# Shaping a minibinder for a ParB domain protein

Our target is a ParB N-terminal domain-containing protein from uncultured Desulfovibrio sp.

Target sequence: MSQINELISFDVNKLYEHWDPHQKQENISSDKVAFYRHKIAHGETLKPIIIDGLSDETDQNGIPYIRTADGRHRLTACHEMGVKSIQALRTPVSVEASHLLEIVN

Starting binder: SIDEEVERFLRALYVIADYLSSTRRQRRLRRLANLLEDLFKRSRETKDPETKRQIRAKIRAILKKIIKALNN

Predicted starting complex, target first:
């Protein structure tokens, strides 16, 4: 039974370490990272990022990486600035959409 | 029940839309959710098998677009 969205506080270093390596490298705009670094430096509250699903890629122990639906620049900025924790909305929506695709068939 | 799963899914989509940082992405996801909600309602109300089949194909297309919109 799918859980509804959960707002969770994550350790930034652990989340960054387990973050899908393609998302970590792809489409990272330095301007957008700088925008969030500026917000962090001025103590502004960041909107929670969104975690949705698991990667097809796995780490050395066979554990799937975590994928973001939104917030790659916020996560990058937090990691760069040494922020300890980040708020994330964890959602099973992509998994549930795939499930509905099978049911509706 | 399937109806309860659909309602829960739609509510989750609207919550996710509120958390998206991009206004463009918010509008797109809300539009997809609205279309999906309408299509499910029409599917329940339609008796004609061919029309029902066409509505289900549209539902599947919208679900795929939702997955793609969140895989960014």

Every structure and every change in binding that we discuss is a prediction, and none has been measured.

## The faces of helices 1 and 3

We begin with K64I, in the binder's third helix, and it ranks about level with the starting design. Lysine rests against the target's L101, and so does isoleucine, which suggests that a stretch of hydrocarbon is enough here, with or without a charge. The start remains our parent sequence, the best design so far.

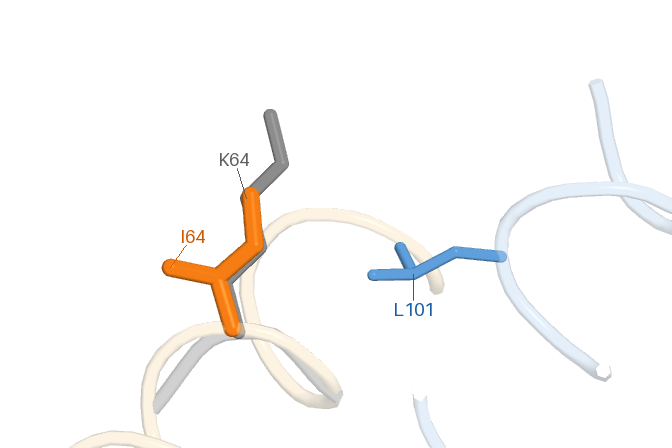
K64I beside target L101, with the old side chain in gray, the new one in orange and the target in blue. Dashes in these pictures mark polar contacts in a single prediction; a bond that most other predictions lack is treated as absent in the text.

Next comes F9V in helix 1, which is predicted to boost binding. Phenylalanine spreads across target V93, E96, A97 and L100, while valine reaches only E96 and L100. Around it, binder E5 and V6 now meet target L100, and binder R8 forms a salt bridge with target E96, although binder F40 and I59 leave target V104. Perhaps removing the ring lets helix 1 settle closer. F9V enters the parent sequence.

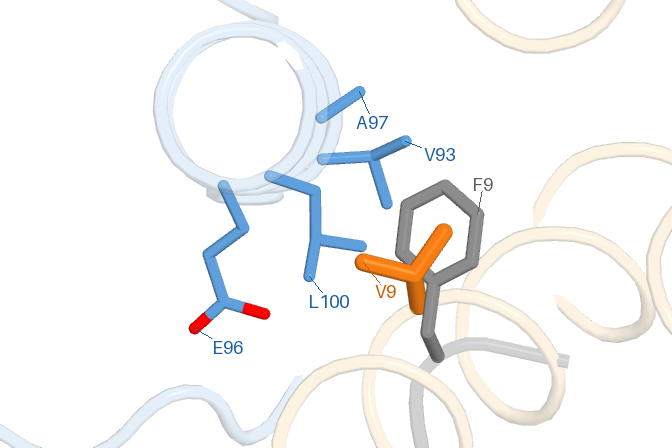
F9V with target V93, E96, A97 and L100.

Back in helix 3, I67Y ranks far worse. Isoleucine fits against target A97 and S98, but with tyrosine the binder cannot be placed reliably. A large ring may be too much for a spot so close to the target's helix. We keep isoleucine.

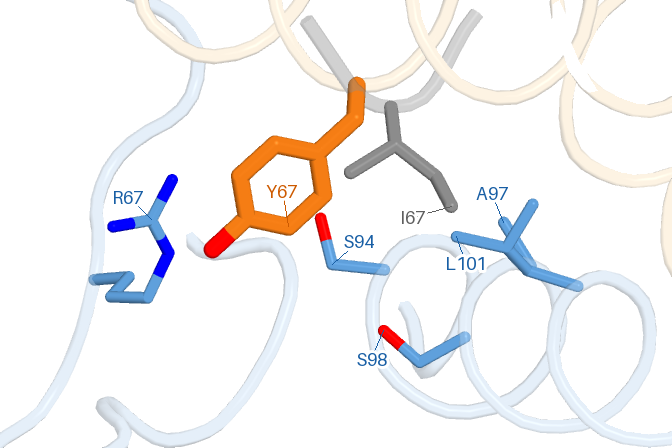
I67Y near target S94, A97, S98 and L101.

With I16V, in helix 1, predicted affinity increases. Isoleucine touches target T91 and V93, and the shorter valine keeps only T91. Target V93 gains binder A12 as a partner and loses binder L70, while binder F40 meets target L100 and V104. Again, trimming a side chain seems to help other residues find their places. We carry I16V forward.

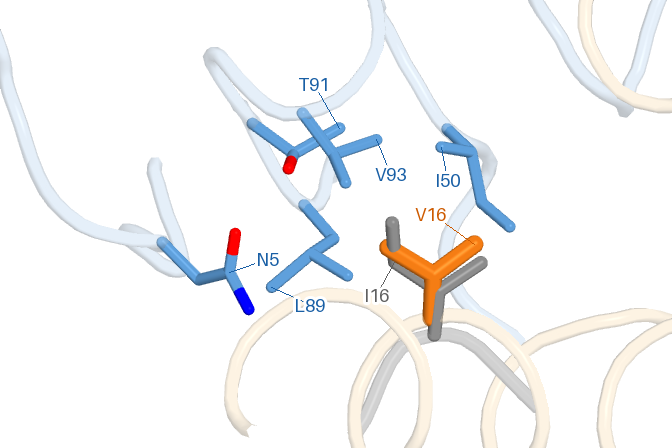
I16V among target I50, L89, T91 and V93.

R11S, also in helix 1, leaves the ranking essentially unchanged. Neither arginine nor serine makes a lasting contact with the target, which probably explains the tolerance. A distant hydrogen bond from binder R60 to the backbone of target N105 disappears at no evident cost. The parent sequence keeps R11.

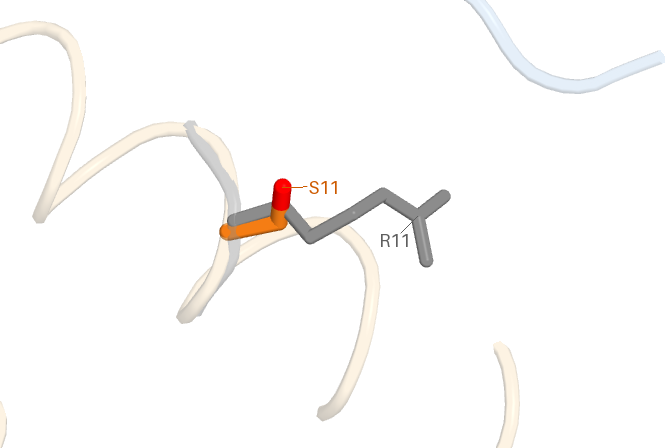
R11S, with no target residue near enough to be drawn.

## The ends of helix 1 and their surroundings

This round pairs E5L, early in helix 1, with S21T, in the loop that follows it, and the pair comes out ahead in the prediction. Glutamate hydrogen-bonds to target H99, whereas leucine lies across E96, H99 and L100. That adds nonpolar contact and removes a negative charge near the target's acidic E96. Threonine preserves serine's backbone and side-chain hydrogen bonds to target D70 but gives up the bond to R74. The leucine is a tempting explanation, yet we cannot separate the two mutations. Both join the parent sequence.

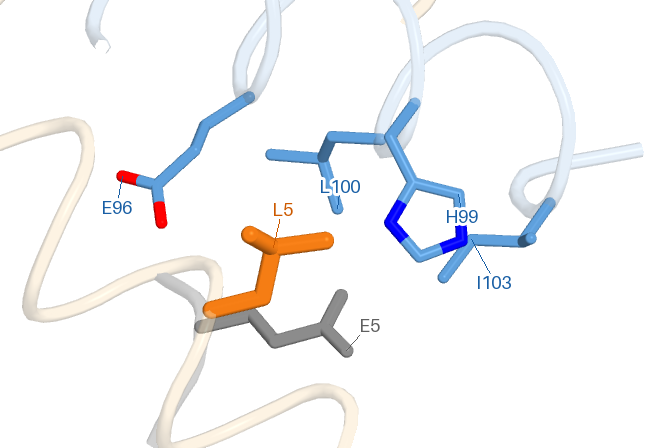
E5L against target E96, H99, L100 and I103.

In helix 3, R56K makes little difference to predicted affinity. Both side chains lie along target V104 and N105, but only arginine hydrogen-bonds to the backbone of N105. That bond appears dispensable, and with nothing gained, we stay with arginine.

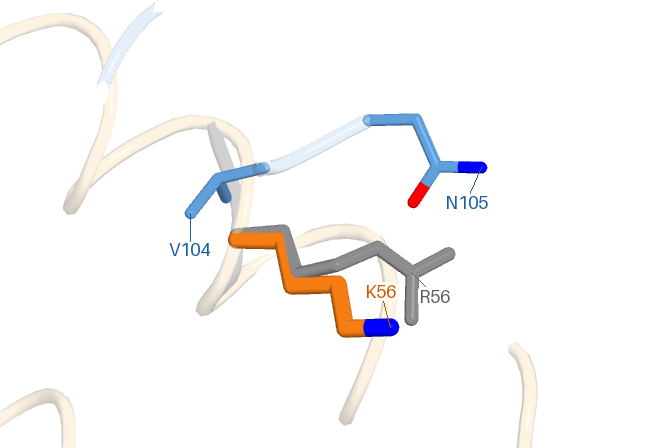
R56K beside target V104 and N105.

Now we return to the loop with L20Y, which is predicted to diminish binding sharply. Leucine nestles against target I50 and D70 while its backbone bonds to K47. Tyrosine keeps all of this and even reaches target A69. However, binder T21 loses its side-chain bond to target D70, and binder R8 and V15 lose close contact with target E96 and L89, respectively. The ring plausibly pushes its neighbors out of position, so leucine stays.

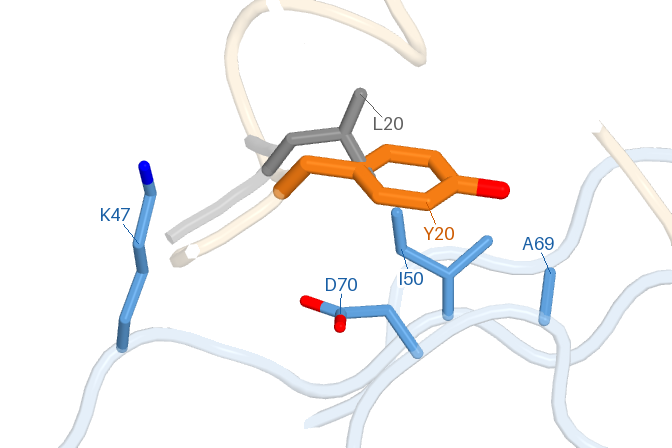
L20Y with target K47, I50, A69 and D70.

Together, I2V and V16M, toward opposite ends of helix 1, rank lower than the parent sequence. Binder I2 sits against target L100 and I103, which valine only grazes. At position 16, valine by now touches target I50 and T91, and methionine retains only I50. Binder Y19 gains target L7, while binder N71 loses its hydrogen bond to target R67. A poorer fit at either site could be responsible, and we keep neither mutation.

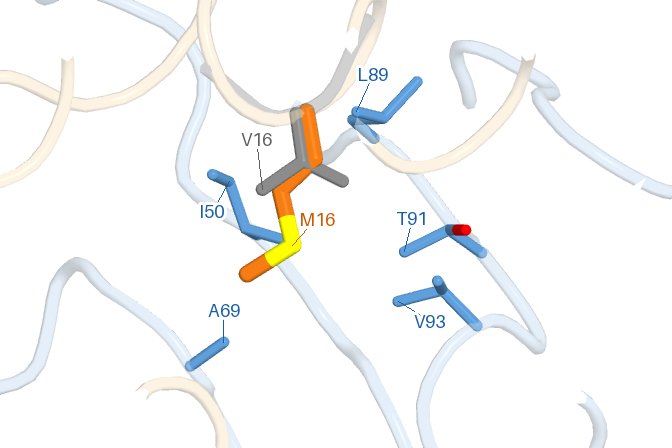
V16M among target I50, L89, T91 and V93.

When we combine L5K in helix 1 with R25K in helix 2, predicted affinity decreases. K5 stays against target H99 and L100 and makes a salt bridge with E96, although binder R8, V9 and V16 each lose some contact. Binder R25 bonds to the backbone of target A69 and pairs with D70, but K25 holds on to neither. Lysine keeps the charge while lacking arginine's reach and broad hydrogen-bonding head. That may explain the decline, though the pairing leaves it unproven. We drop both.

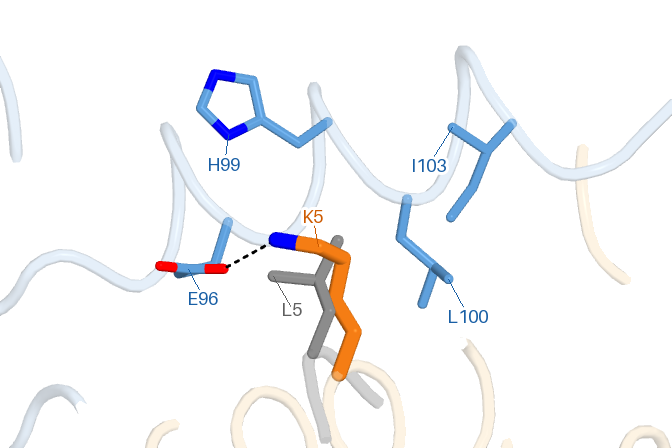
L5K against target E96, H99, L100 and I103.

## Along helix 1 and across to helix 3

V15I, in helix 1, ranks about the same as the parent sequence. Valine touches target L89, and isoleucine's extra carbon extends the contact to N5. The added reach brings no apparent benefit, so V15 remains.

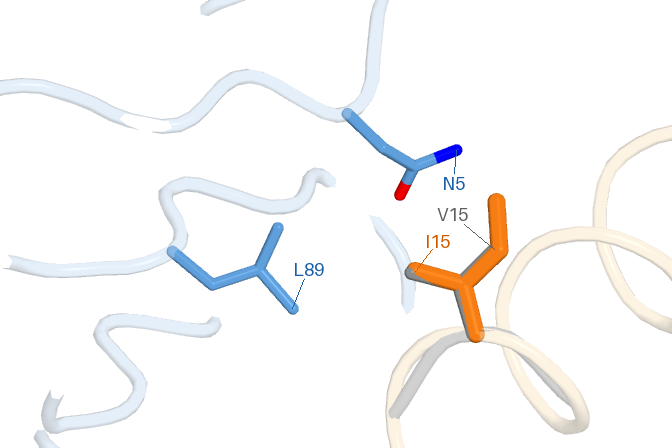
V15I beside target N5 and L89.

The same substitution earlier in the helix, V6I, also comes out even in the prediction. Either side chain meets target L100, and binder Y19 picks up target L7. There seems to be room for a slightly larger residue here, but we keep valine.

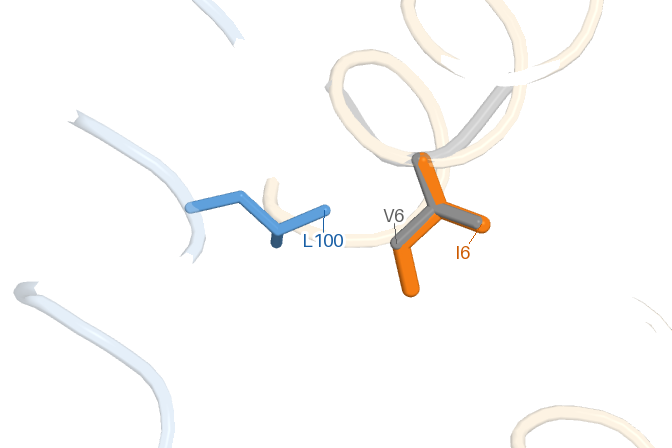
V6I next to target L100.

A12G in helix 1, combined with I67Y in helix 3, comes out far behind in the prediction. Alanine sits against target V93, while glycine merely brushes N5 and V93 and generally makes helices less stable. Tyrosine keeps target S98 but trades A97 for S94, and binder F40 and R56 lose their close fit with target V104. Since I67Y alone ranks far worse on an earlier parent, it may be enough to explain this, and the cost of glycine remains unknown. Neither is kept.

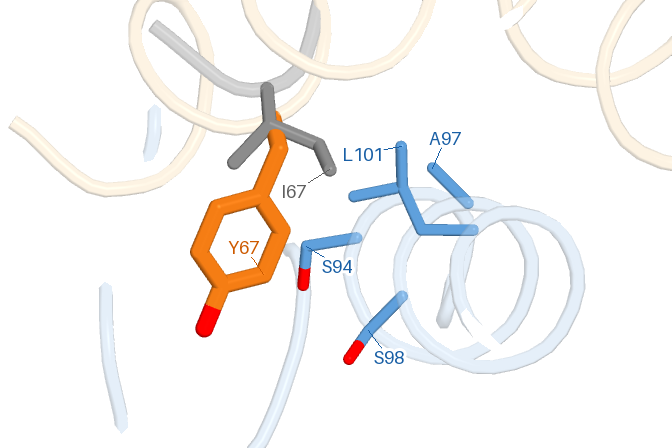
I67Y with target S94, A97, S98 and L101.

At the end of helix 1, Y19E ranks much lower. Tyrosine covers a nonpolar patch formed by target P48, I50 and L89. Glutamate retains only L89 and adds a backbone bond to target K47, while binder D18 loses its own bond to that residue. Binder V15 and V16 also come away from the patch. A charged carboxylate is probably a poor substitute for a broad ring on this surface, and we retain tyrosine.

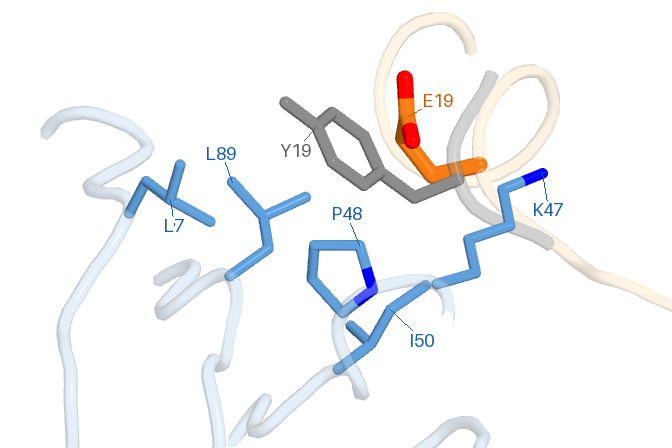
Y19E among target K47, P48, I50 and L89.

Predicted affinity holds steady with L63I in helix 3. Both isomers contact target L100 and L101. Isoleucine also reaches target A97, just as binder V9 loses it, so the changes may offset each other. The parent sequence is unchanged.

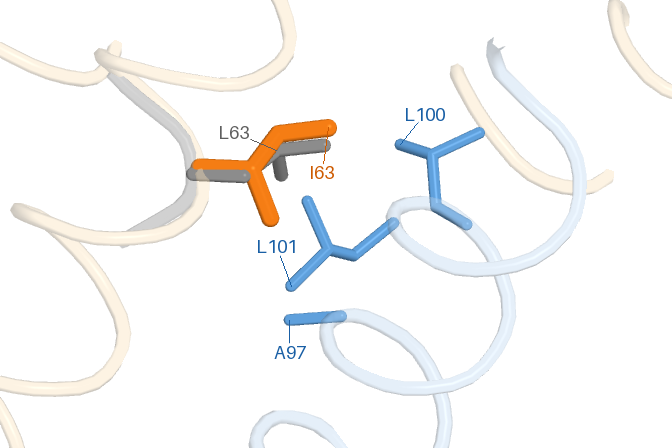
L63I facing target A97, L100 and L101.

## The loop and the surrounding nonpolar contacts

Take L20D in the loop together with I59M in helix 3, and predicted affinity decreases steeply. In the parent, L20 lies against target I50 and D70, and I59 against target V104. The variant has no dependable bound arrangement, so we cannot read new contacts. Aspartate beside the target's acidic D70 and nonpolar I50 looks unfavorable, but methionine may contribute too. We set both aside.

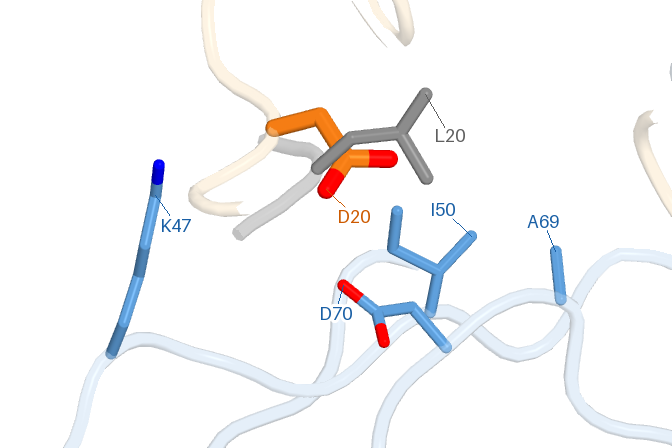
L20D laid onto the earlier design's pose, near target K47, I50, A69 and D70.

V6A, in helix 1, ranks neither better nor worse to any clear degree. Alanine still reaches target L100, as valine does, and binder N72 adds contact with target R72. With alanine, valine and isoleucine all comparable, position 6 seems relaxed about size within this range. Valine stays.

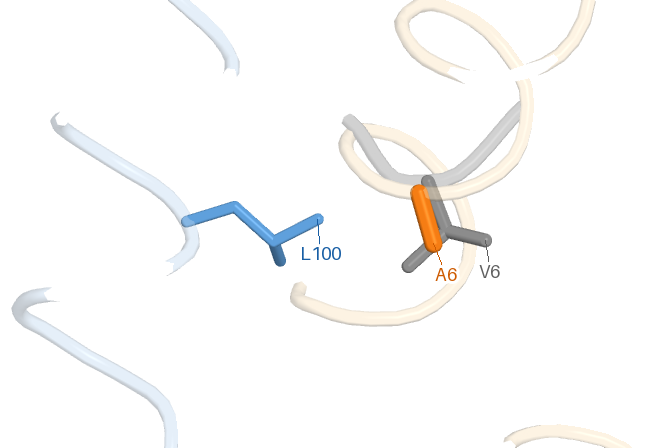
V6A beside target L100.

L13W in helix 1 and F40Y in helix 2 are together predicted to diminish binding greatly. Binder L13 touches target V93, and binder F40 meets target L100 and V104, but the variant's position on the target is uncertain. Tryptophan's bulk or tyrosine's hydroxyl could disturb the interface or the fit between the binder's own helices. We cannot tell which, and adopt neither.

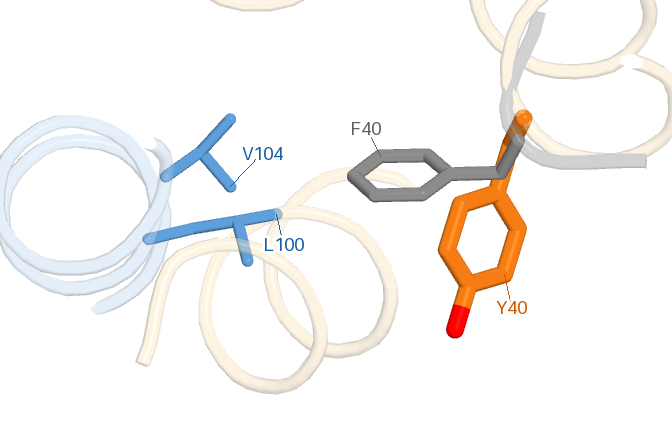
F40Y overlaid on the earlier design's pose, with target L100 and V104.

Y19K in helix 1 with L70P in helix 3 ranks far lower. The parent's tyrosine covers target P48, I50 and L89, and its leucine touches target V93. No trustworthy complex emerges for the variant. Lysine would bring charge to a nonpolar patch, as glutamate does, and proline tends to break helices, so either could be costly. The parent sequence stands.

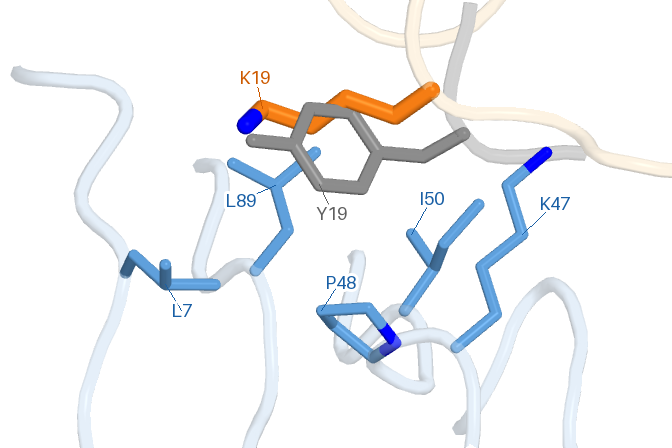
Y19K placed on the earlier design's pose, among target K47, P48, I50 and L89.

## The whole interface

Our best design carries F9V, I16V, E5L and S21T. It ranks far better than the start, and its interface is predicted with confidence.

Final binder: SIDELVERVLRALYVVADYLTSTRRQRRLRRLANLLEDLFKRSRETKDPETKRQIRAKIRAILKKIIKALNN

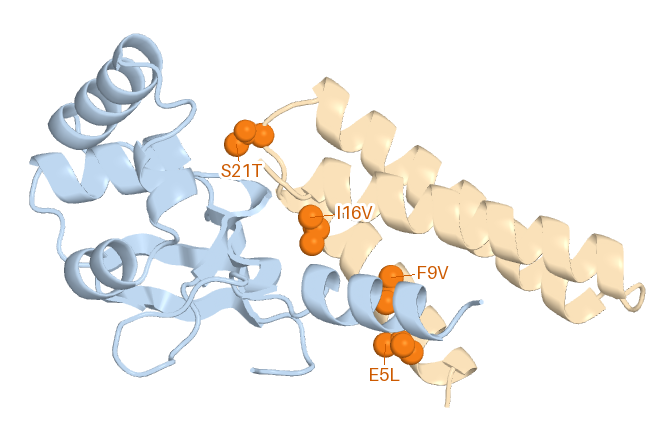
The final complex, with the target in pale blue, the binder in pale orange and the side chains that differ from the start as orange spheres.

So what does this target want? Along its helix from V93 to I103, and at V104 just beyond, the predictions favor a nonpolar binder face made mostly of modest side chains: I2, L5, V9, A12, L13, L63 and I67, together with the ring of F40. Valine is preferred to phenylalanine at binder position 9, and to isoleucine at position 16, near target T91.

At the target's P48, I50 and L89, they favor the aromatic ring of binder Y19, with leucine next to it at position 20. Around target D70, the best design supplies polar partners, with hydrogen bonds from T21 and a salt bridge from R25, though neither position is tested alone. Binder positions 6, 11, 15, 56, 63 and 64 tolerate the substitutions tried.

The predictions argue against tyrosine at binder positions 20 and 67, and against glutamate at 19. More tentatively, because the evidence comes from paired mutations, they disfavor lysine at 19 or 25, aspartate at 20, added bulk at 13 and 40, and glycine or proline in the contacting helices. Above all, they favor side chains that fit their own spot while letting their neighbors reach the target.